# An antibody Fv against a bacterial tRNA-specific adenosine deaminase

The starting design is an antibody Fv set against a helical stretch and nearby loops of a bacterial tRNA-specific adenosine deaminase.

Target sequence: MRRALELAARAADDGDVPVGAVVLDPAGVVIGEGRNLREVEGDPTAHAEVVALREAARHTGSWRLEGCTLVVTLEPCPMCAGAAMLARISRIVLGAWDPKLGATGSVWDVVRDRRATHRIEVVGGVLQREASRQLLDFFGERR

Starting design: VH: EVQLVESGGGLIQPGGSLRLSCAASGFTLSDYEMSWVRQAPGKGLEWVSVILTDYRIQYADSVKGRFTISRDNSKNTLYLQMSSLRAEDTAVYYCARLNWIIMIYWGQGTMVTVSS VL: DIQMTQSPFTLSASVGDRVTITCRASQSVDIFFNWYQQKPGKAPKLLIYAADSLKSGVPSRFSGSESGTDFTLTISSLQPEDFATYYCQQNYNFPWTFGQGTKVEIK

The predicted pose of the binder on its target:
Amino acid sequence: MRRALELAARAADDGDVPVGAVVLDPAGVVIGEGRNLREVEGDPTAHAEVVALREAARHTGSWRLEGCTLVVTLEPCPMCAGAAMLARISRIVLGAWDPKLGATGSVWDVVRDRRATHRIEVVGGVLQREASRQLLDFFGERR
Amino acid sequence: EVQLVESGGGLIQPGGSLRLSCAASGFTLSDYEMSWVRQAPGKGLEWVSVILTDYRIQYADSVKGRFTISRDNSKNTLYLQMSSLRAEDTAVYYCARLNWIIMIYWGQGTMVTVSS
Amino acid sequence: DIQMTQSPFTLSASVGDRVTITCRASQSVDIFFNWYQQKPGKAPKLLIYAADSLKSGVPSRFSGSESGTDFTLTISSLQPEDFATYYCQQNYNFPWTFGQGTKVEIK
Repeated sequence: MRRALELAARAADDGDVPVGAVVLDPAGVVIGEGRNLREVEGDPTAHAEVVALREAARHTGSWRLEGCTLVVTLEPCPMCAGAAMLARISRIVLGAWDPKLGATGSVWDVVRDRRATHRIEVVGGVLQREASRQLLDFFGERR
Repeated sequence: EVQLVESGGGLIQPGGSLRLSCAASGFTLSDYEMSWVRQAPGKGLEWVSVILTDYRIQYADSVKGRFTISRDNSKNTLYLQMSSLRAEDTAVYYCARLNWIIMIYWGQGTMVTVSS
Repeated sequence: DIQMTQSPFTLSASVGDRVTITCRASQSVDIFFNWYQQKPGKAPKLLIYAADSLKSGVPSRFSGSESGTDFTLTISSLQPEDFATYYCQQNYNFPWTFGQGTKVEIK
């Protein structure tokens, strides 16, 4: 989680919402990193989770990330939850829950719905206070 | 400059209807979460409703089924349609613009009085 | 629903006094907690967000702190313009709720 928080801080420095993500292999090694790049790249799909998943796939040489863990500072939205599911991620570890768009338990639960093509374990609240503060500080002073 | 100006308040009888407006300037209203908060005379603040940028809506239990929050993006205006009004709805009604979940910019309010 | 309980309801103080207002949440709200100031006939003004983050443009004599579900607003040296009503608010869960208010009056 701490590496993801560092990546989130870099997104904030660039004017993006401070979301960071890493993908861990089954041994706990970081194989993909991402930060929110939506504003910087002008790409509506360049969320931290998607960037990290793509890098991890390139690292392994496979679209399949079975046994991998996605670690993200903010609860994934429906797009990112779907991307994790299609990449066959085994576990999502998240910092802050997203009451606006959260798709792993807050608003919806896309990744543990019985109709989902692949089910993912969700572990929330990891360094929740630190992740929440980073987001609240960004939005508290933003115009 | 961000500005919010409420209007449409007035005196109405119980059971009546009234539409409040909140004219926004200095920003595009559809890009931000917007909220209504009310304050009965001499009383504290009460959250009423929020509309999110993806059009999802939340209401306080005291107003569900009677109040409808909406917006008209072509007029850059937030609305609160109030119906089946009761004496306990008597209050100053504020609109607020949010950054995510933080109410940062407030209008000056419009007074609604529900009395026989 | 999360109940926010402020104390005291009314506080009399003199210019230059240190003023402390407390608010207790009925359950954990993490740091999703804000302080507002309201002067008569005016809209509320955000002072502090995220429990202890001072909103830009707010004088540094205002500070917030938290311990568990107990939150504190402190004015280190009360000024004439600080005579107002102060509200705590949680934005952790819907419905978002305010405390009942604390009126700070001139002694």

All structures here are predicted, and every effect is computed from them rather than measured. Numbering is sequential along each chain. Antibody residues are marked heavy-chain or light-chain; all others belong to the target.

The light chain lies along the helical stretch from Arg129 to Glu141, covering Leu136 and pairing with charged side chains around it. The heavy chain reaches the loop bearing Pro99 and Lys100, and heavy-chain Trp100 in CDR-H3 spans both regions, touching Lys100, Leu135, Leu136 and Phe139.

## Step 1

Changing light-chain phenylalanine 32 to tyrosine, in CDR-L1, neither helps nor hurts predicted binding. The phenylalanine rests on Ser132 and Leu136. The tyrosine adds a hydrogen bond to Ser132 but leaves Leu136, perhaps an even trade. The starting design stays.

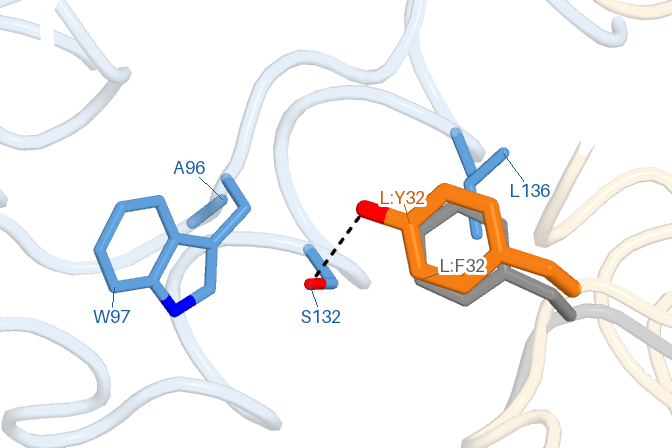
Light-chain phenylalanine 32 (gray) to tyrosine (orange), with target Ala96, Trp97, Ser132 and Leu136 in blue. Dashes in these pictures mark polar contacts in a single prediction; the description keeps to bonds found in a majority of the models.

## Step 2

For heavy-chain glutamate 33 to aspartate, in CDR-H1, the prediction is a gain. The glutamate both lies against Lys100 and forms a salt bridge with it, while the aspartate keeps only the bridge. A shorter, less flexible acid may hold the charge pair at lower cost. The substitution is carried forward.

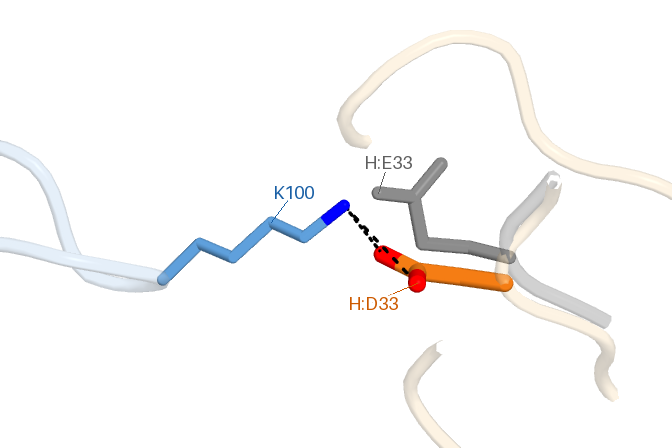
Heavy-chain glutamate 33 to aspartate, beside target Lys100.

## Step 3

With light-chain tyrosine 49 to tryptophan in the framework and light-chain aspartate 52 to asparagine in CDR-L2, modelled affinity is higher than for the best design so far. Both aromatic rings cover Leu136, Asp137, Gly140 and Glu141, but the tryptophan replaces a hydrogen bond to Glu141 with bonds to Asp137 and the Leu136 backbone. The asparagine turns a salt bridge with Arg133 into a hydrogen bond.

Elsewhere, heavy-chain Ile101 leaves Leu136, light-chain Ile31 leaves Arg129, and light-chain Lys55 loses its bond to the Gly140 backbone. The larger ring may fit the helix better, but the credit cannot be divided. Both substitutions are kept.

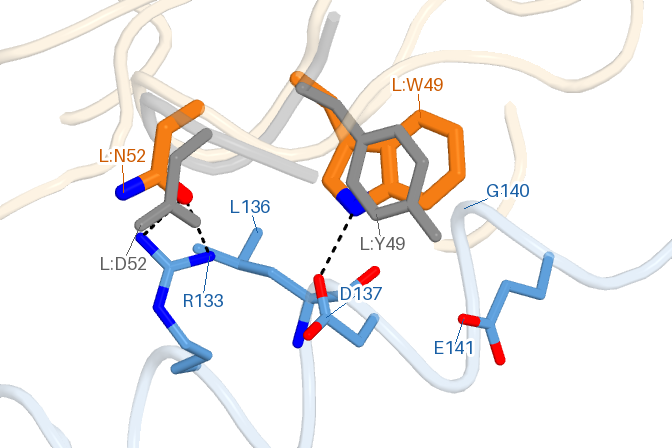
Light-chain tyrosine 49 to tryptophan and aspartate 52 to asparagine, with target Arg133, Leu136, Asp137, Gly140 and Glu141.

## Step 4

Introducing heavy-chain isoleucine 102 to threonine and heavy-chain tyrosine 105 to phenylalanine, both in CDR-H3, lowers predicted affinity. The isoleucine sits against Leu136 and Phe139, whereas the smaller, polar threonine only grazes Leu136. The ring at heavy-chain position 105 largely withdraws from Arg143. Lost hydrophobic cover is a plausible cause, even though heavy-chain Ile101 regains Leu136, but neither change is isolated. Both are dropped.

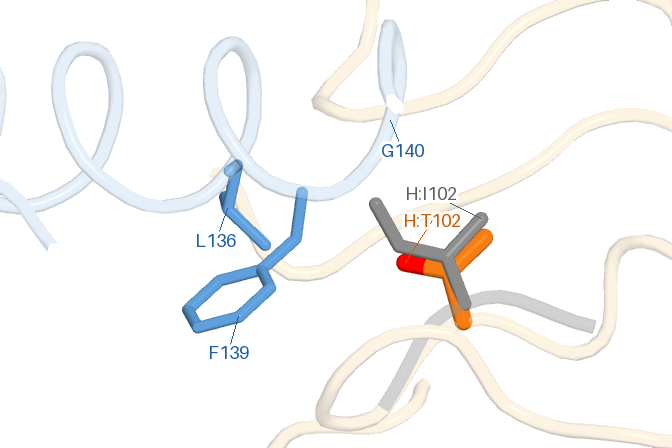
Heavy-chain isoleucine 102 to threonine, with target Leu136, Phe139 and Gly140.

## Step 5

The variant with heavy-chain tyrosine 105 to glutamate and light-chain serine 53 to asparagine is expected to bind far less tightly than the best design so far. Beforehand, the tyrosine contacts Arg143, and the serine, in CDR-L2, hydrogen bonds to Arg133 and Asp137. The variant cannot be placed reliably on the target, so no new contacts explain the loss. It is discarded.

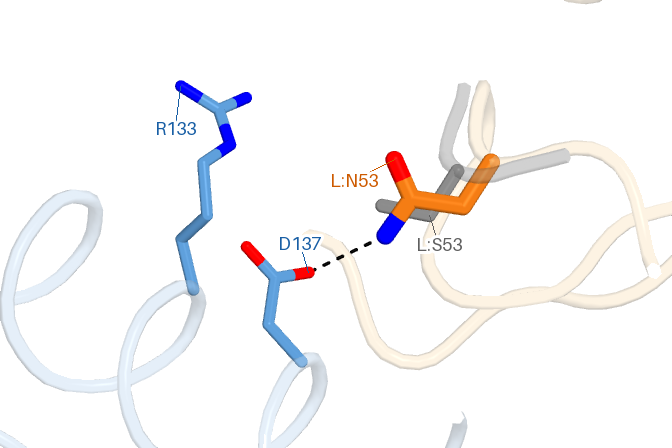
Light-chain serine 53 to asparagine, with target Arg133 and Asp137.

## Step 6

Changing heavy-chain leucine 52 to phenylalanine, in CDR-H2, helps predicted binding. The leucine hardly reaches Lys100, but the phenylalanine lies against it. An aromatic face suits lysine's long hydrocarbon stem and probably complements the salt bridge at its tip. The substitution is kept.

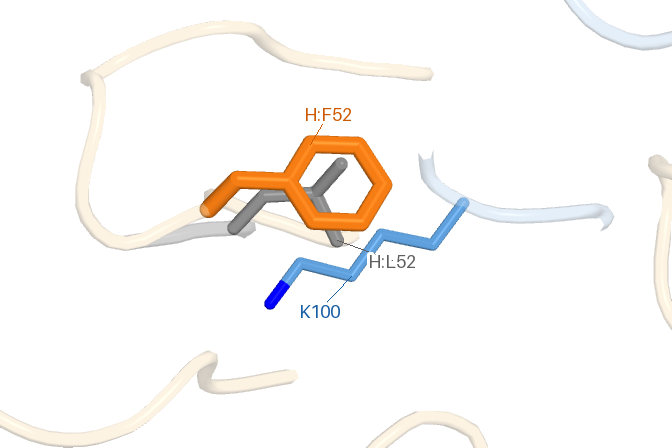
Heavy-chain leucine 52 to phenylalanine, beside target Lys100.

## Step 7

For light-chain phenylalanine 94 to tyrosine, in CDR-L3, the prediction is essentially no change. Either ring only brushes Pro99, and the added hydroxyl finds no partner on the target. The phenylalanine stays.

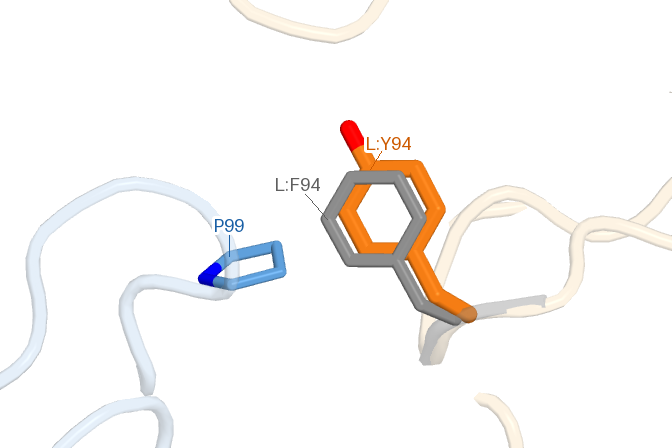
Light-chain phenylalanine 94 to tyrosine, near target Pro99.

## Step 8

With light-chain aspartate 30 to asparagine, in CDR-L1, modelled affinity falls below that of the best design so far. The aspartate hydrogen bonds to Gln128 and Ser132; the asparagine still touches Gln128 but makes neither bond. Light-chain Ile31 gains contact with Arg129, while light-chain Phe32 loses Pro99. The carboxylate appears to be the better acceptor here, and it is retained.

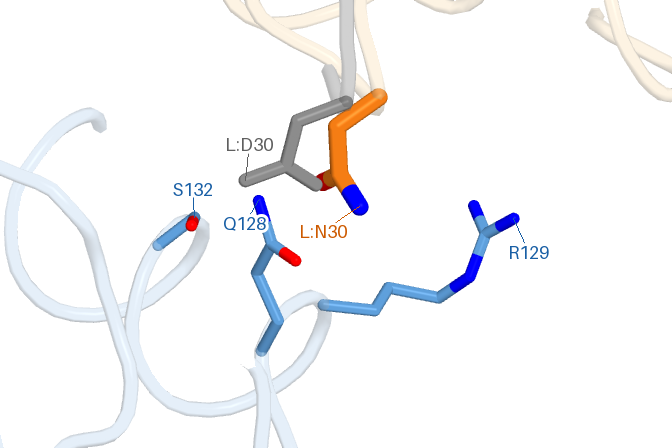
Light-chain aspartate 30 to asparagine, with target Gln128, Arg129 and Ser132.

## Step 9

Introducing heavy-chain arginine 56 to lysine, in CDR-H2, sharply lowers predicted affinity. The arginine hydrogen bonds to the Lys100 backbone and rests on Trp108. The lysine does neither and touches Val107 instead, while heavy-chain Trp100 picks up Pro99. The charge is unchanged, so the reach and flat shape of the guanidinium group probably matter. The arginine stays.

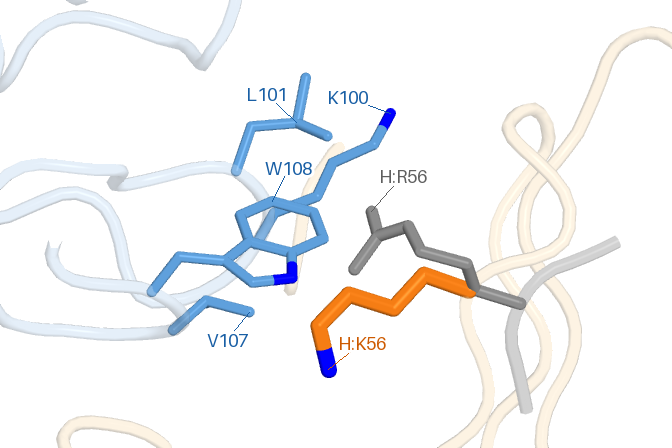
Heavy-chain arginine 56 to lysine, with target Lys100, Leu101, Val107 and Trp108.

## Step 10

The variant with light-chain phenylalanine 32 to leucine and light-chain asparagine 52 to glutamate is expected to bind about as well as the best design so far. The leucine keeps Leu136 but gives up Pro99 and Ser132. The glutamate lies against Arg133 and replaces the hydrogen bond with a salt bridge. Heavy-chain Ile101 also regains Leu136, and light-chain Ile31 regains Arg129. The changes may offset each other or may each matter little, and neither is kept.

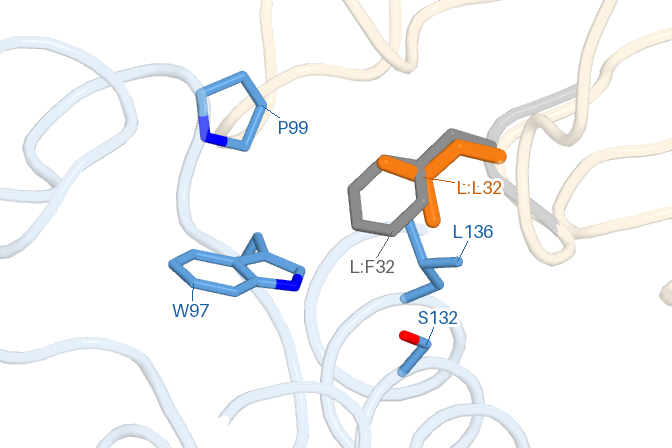
Light-chain phenylalanine 32 to leucine, with target Trp97, Pro99, Ser132 and Leu136.

## Step 11

Changing heavy-chain isoleucine 101 to leucine in CDR-H3, together with light-chain tyrosine 92 to leucine in CDR-L3, helps predicted binding. The heavy-chain leucine rests on Pro99, as the isoleucine does. The tyrosine skims Trp97, Pro99 and Gln128, and its replacement skims only Pro99. Heavy-chain Trp100 loses contact with Asp98, and light-chain Phe32 with Pro99. These contacts do not account for the gain or assign it to either substitution. Both are carried forward.

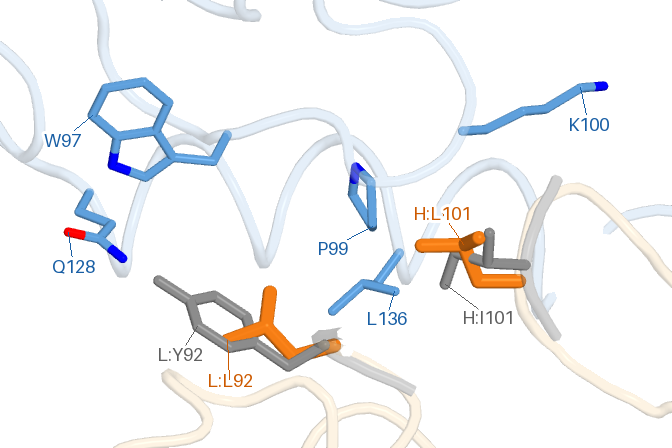
Heavy-chain isoleucine 101 to leucine and light-chain tyrosine 92 to leucine, with target Trp97, Pro99, Lys100, Gln128 and Leu136.

## Step 12

For heavy-chain tyrosine 105 to phenylalanine with light-chain serine 53 to histidine, the prediction is a large loss. Either heavy-chain ring makes only marginal contact with Arg143. The histidine bonds to and lies against Asp137 and Glu141, abandoning the serine's link to Arg133, and light-chain Trp49 loses its hold on Asp137. The bulkier histidine may crowd that tryptophan, although its effect is not isolated. Both substitutions are dropped.

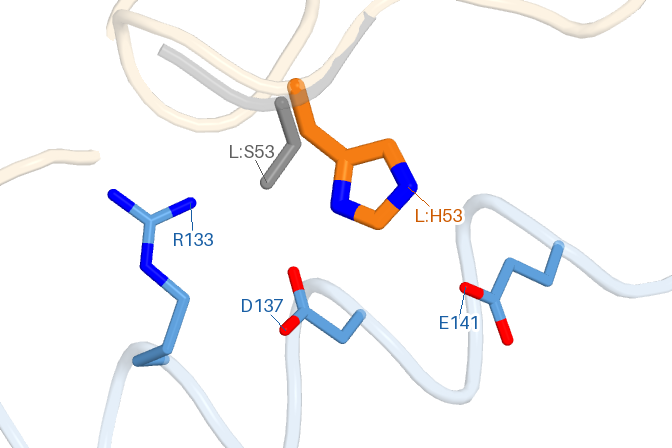
Light-chain serine 53 to histidine, with target Arg133, Asp137 and Glu141.

## Step 13

With light-chain phenylalanine 32 to tyrosine, now in a changed background, modelled affinity is similar to that of the best design so far. The tyrosine keeps Ser132 and Leu136, reaches Pro99 and hydrogen bonds to the Trp97 backbone, while heavy-chain Trp100 regains Asp98. The cost of removing water from the hydroxyl may cancel these additions. The phenylalanine remains.

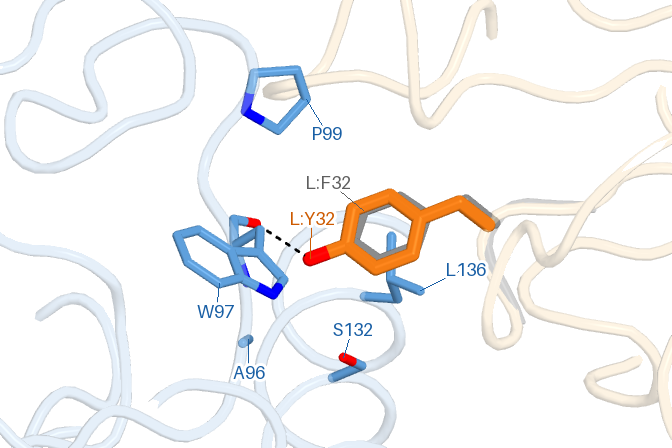
Light-chain phenylalanine 32 to tyrosine, with target Ala96, Trp97, Pro99, Ser132 and Leu136.

## Step 14

Introducing light-chain isoleucine 31 to arginine in CDR-L1 and light-chain alanine 50 to tryptophan in CDR-L2 greatly lowers predicted affinity. The isoleucine lies on Ser132, Arg133 and Leu136. The alanine touches Leu136 and bonds to Arg133 through its own backbone. No dependable pose emerges for the variant, so crowding against the helix or repulsion from its arginines can only be conjectured. The pair is discarded.

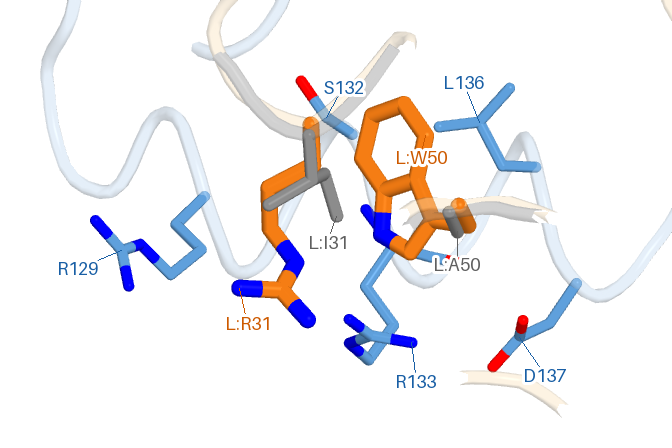
Light-chain alanine 50 to tryptophan and isoleucine 31 to arginine, overlaid on the earlier design's pose, with target Arg129, Ser132, Arg133, Leu136 and Asp137.

## Step 15

The variant with heavy-chain methionine 103 to leucine is expected to bind much as the best design so far does. Although the position is in CDR-H3, neither side chain makes lasting contact with the target. The methionine stays.

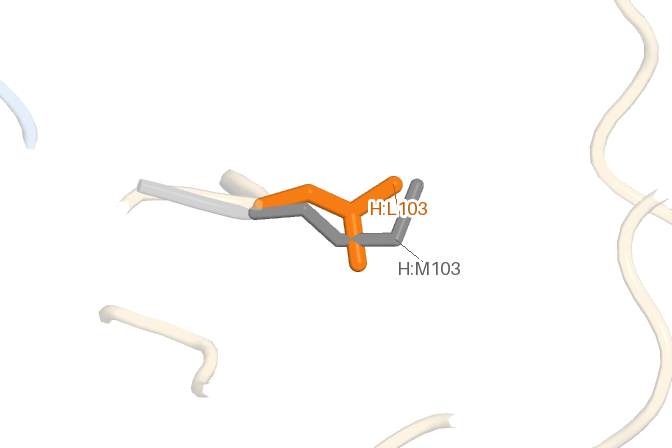
Heavy-chain methionine 103 to leucine, with no target residue near enough to draw.

## Step 16

Changing heavy-chain arginine 56 to lysine, this time with the leucines from step 11 present, hurts predicted binding. Again the lysine touches Val107 in place of Trp108 and misses the Lys100 backbone. The loss is less severe than in step 9 but supports the same reading, and the arginine is retained.

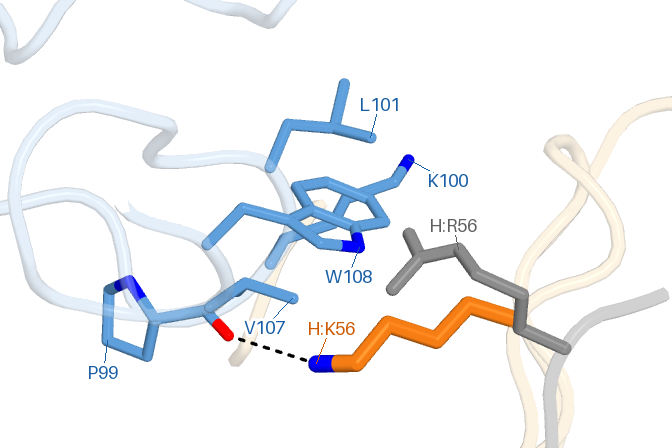
Heavy-chain arginine 56 to lysine, with target Pro99, Lys100, Leu101, Val107 and Trp108.

## The resulting design

The best design overall comes from step 11. It carries heavy-chain Asp33, Phe52 and Leu101 with light-chain Trp49, Asn52 and Leu92. Its interface is modelled with confidence, and it is predicted to bind far better than the starting design.

Final design: VH: EVQLVESGGGLIQPGGSLRLSCAASGFTLSDYDMSWVRQAPGKGLEWVSVIFTDYRIQYADSVKGRFTISRDNSKNTLYLQMSSLRAEDTAVYYCARLNWLIMIYWGQGTMVTVSS VL: DIQMTQSPFTLSASVGDRVTITCRASQSVDIFFNWYQQKPGKAPKLLIWAANSLKSGVPSRFSGSESGTDFTLTISSLQPEDFATYYCQQNLNFPWTFGQGTKVEIK

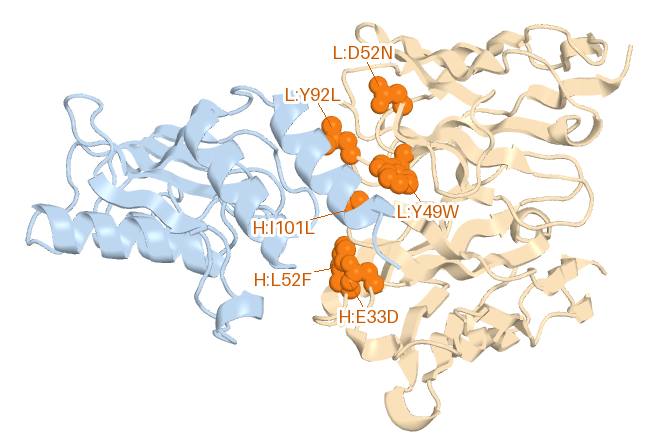
The final complex, with the target pale blue, the antibody pale orange and side chains that differ from the start as orange spheres.

## What the target wants from a binder

Around Lys100, the predictions favor a short acid at heavy-chain position 33, an aromatic ring at heavy-chain 52, and arginine rather than lysine at heavy-chain 56, where it reaches the loop backbone and Trp108.

Over Leu136 and Phe139, the favored design places hydrophobic side chains: heavy-chain Trp100 and Ile102, and light-chain Ile31, Ala50 and Trp49. Around this patch it uses compact polar groups, with light-chain Asp30 bonding to Gln128 and Ser132, and light-chain Ser53 to Arg133 and Asp137. The support for light-chain Trp49 and Asn52, and for the two leucines near Pro99, comes only from paired substitutions.

The predictions argue against neutralizing light-chain Asp30. Less certainly, since these changes also come in pairs, they disfavor a small polar residue at heavy-chain 102, larger side chains at light-chain 31, 50 and 53, and replacing heavy-chain Tyr105. The conservative changes tried at light-chain 32 and 94 and heavy-chain 103 offer no predicted gain.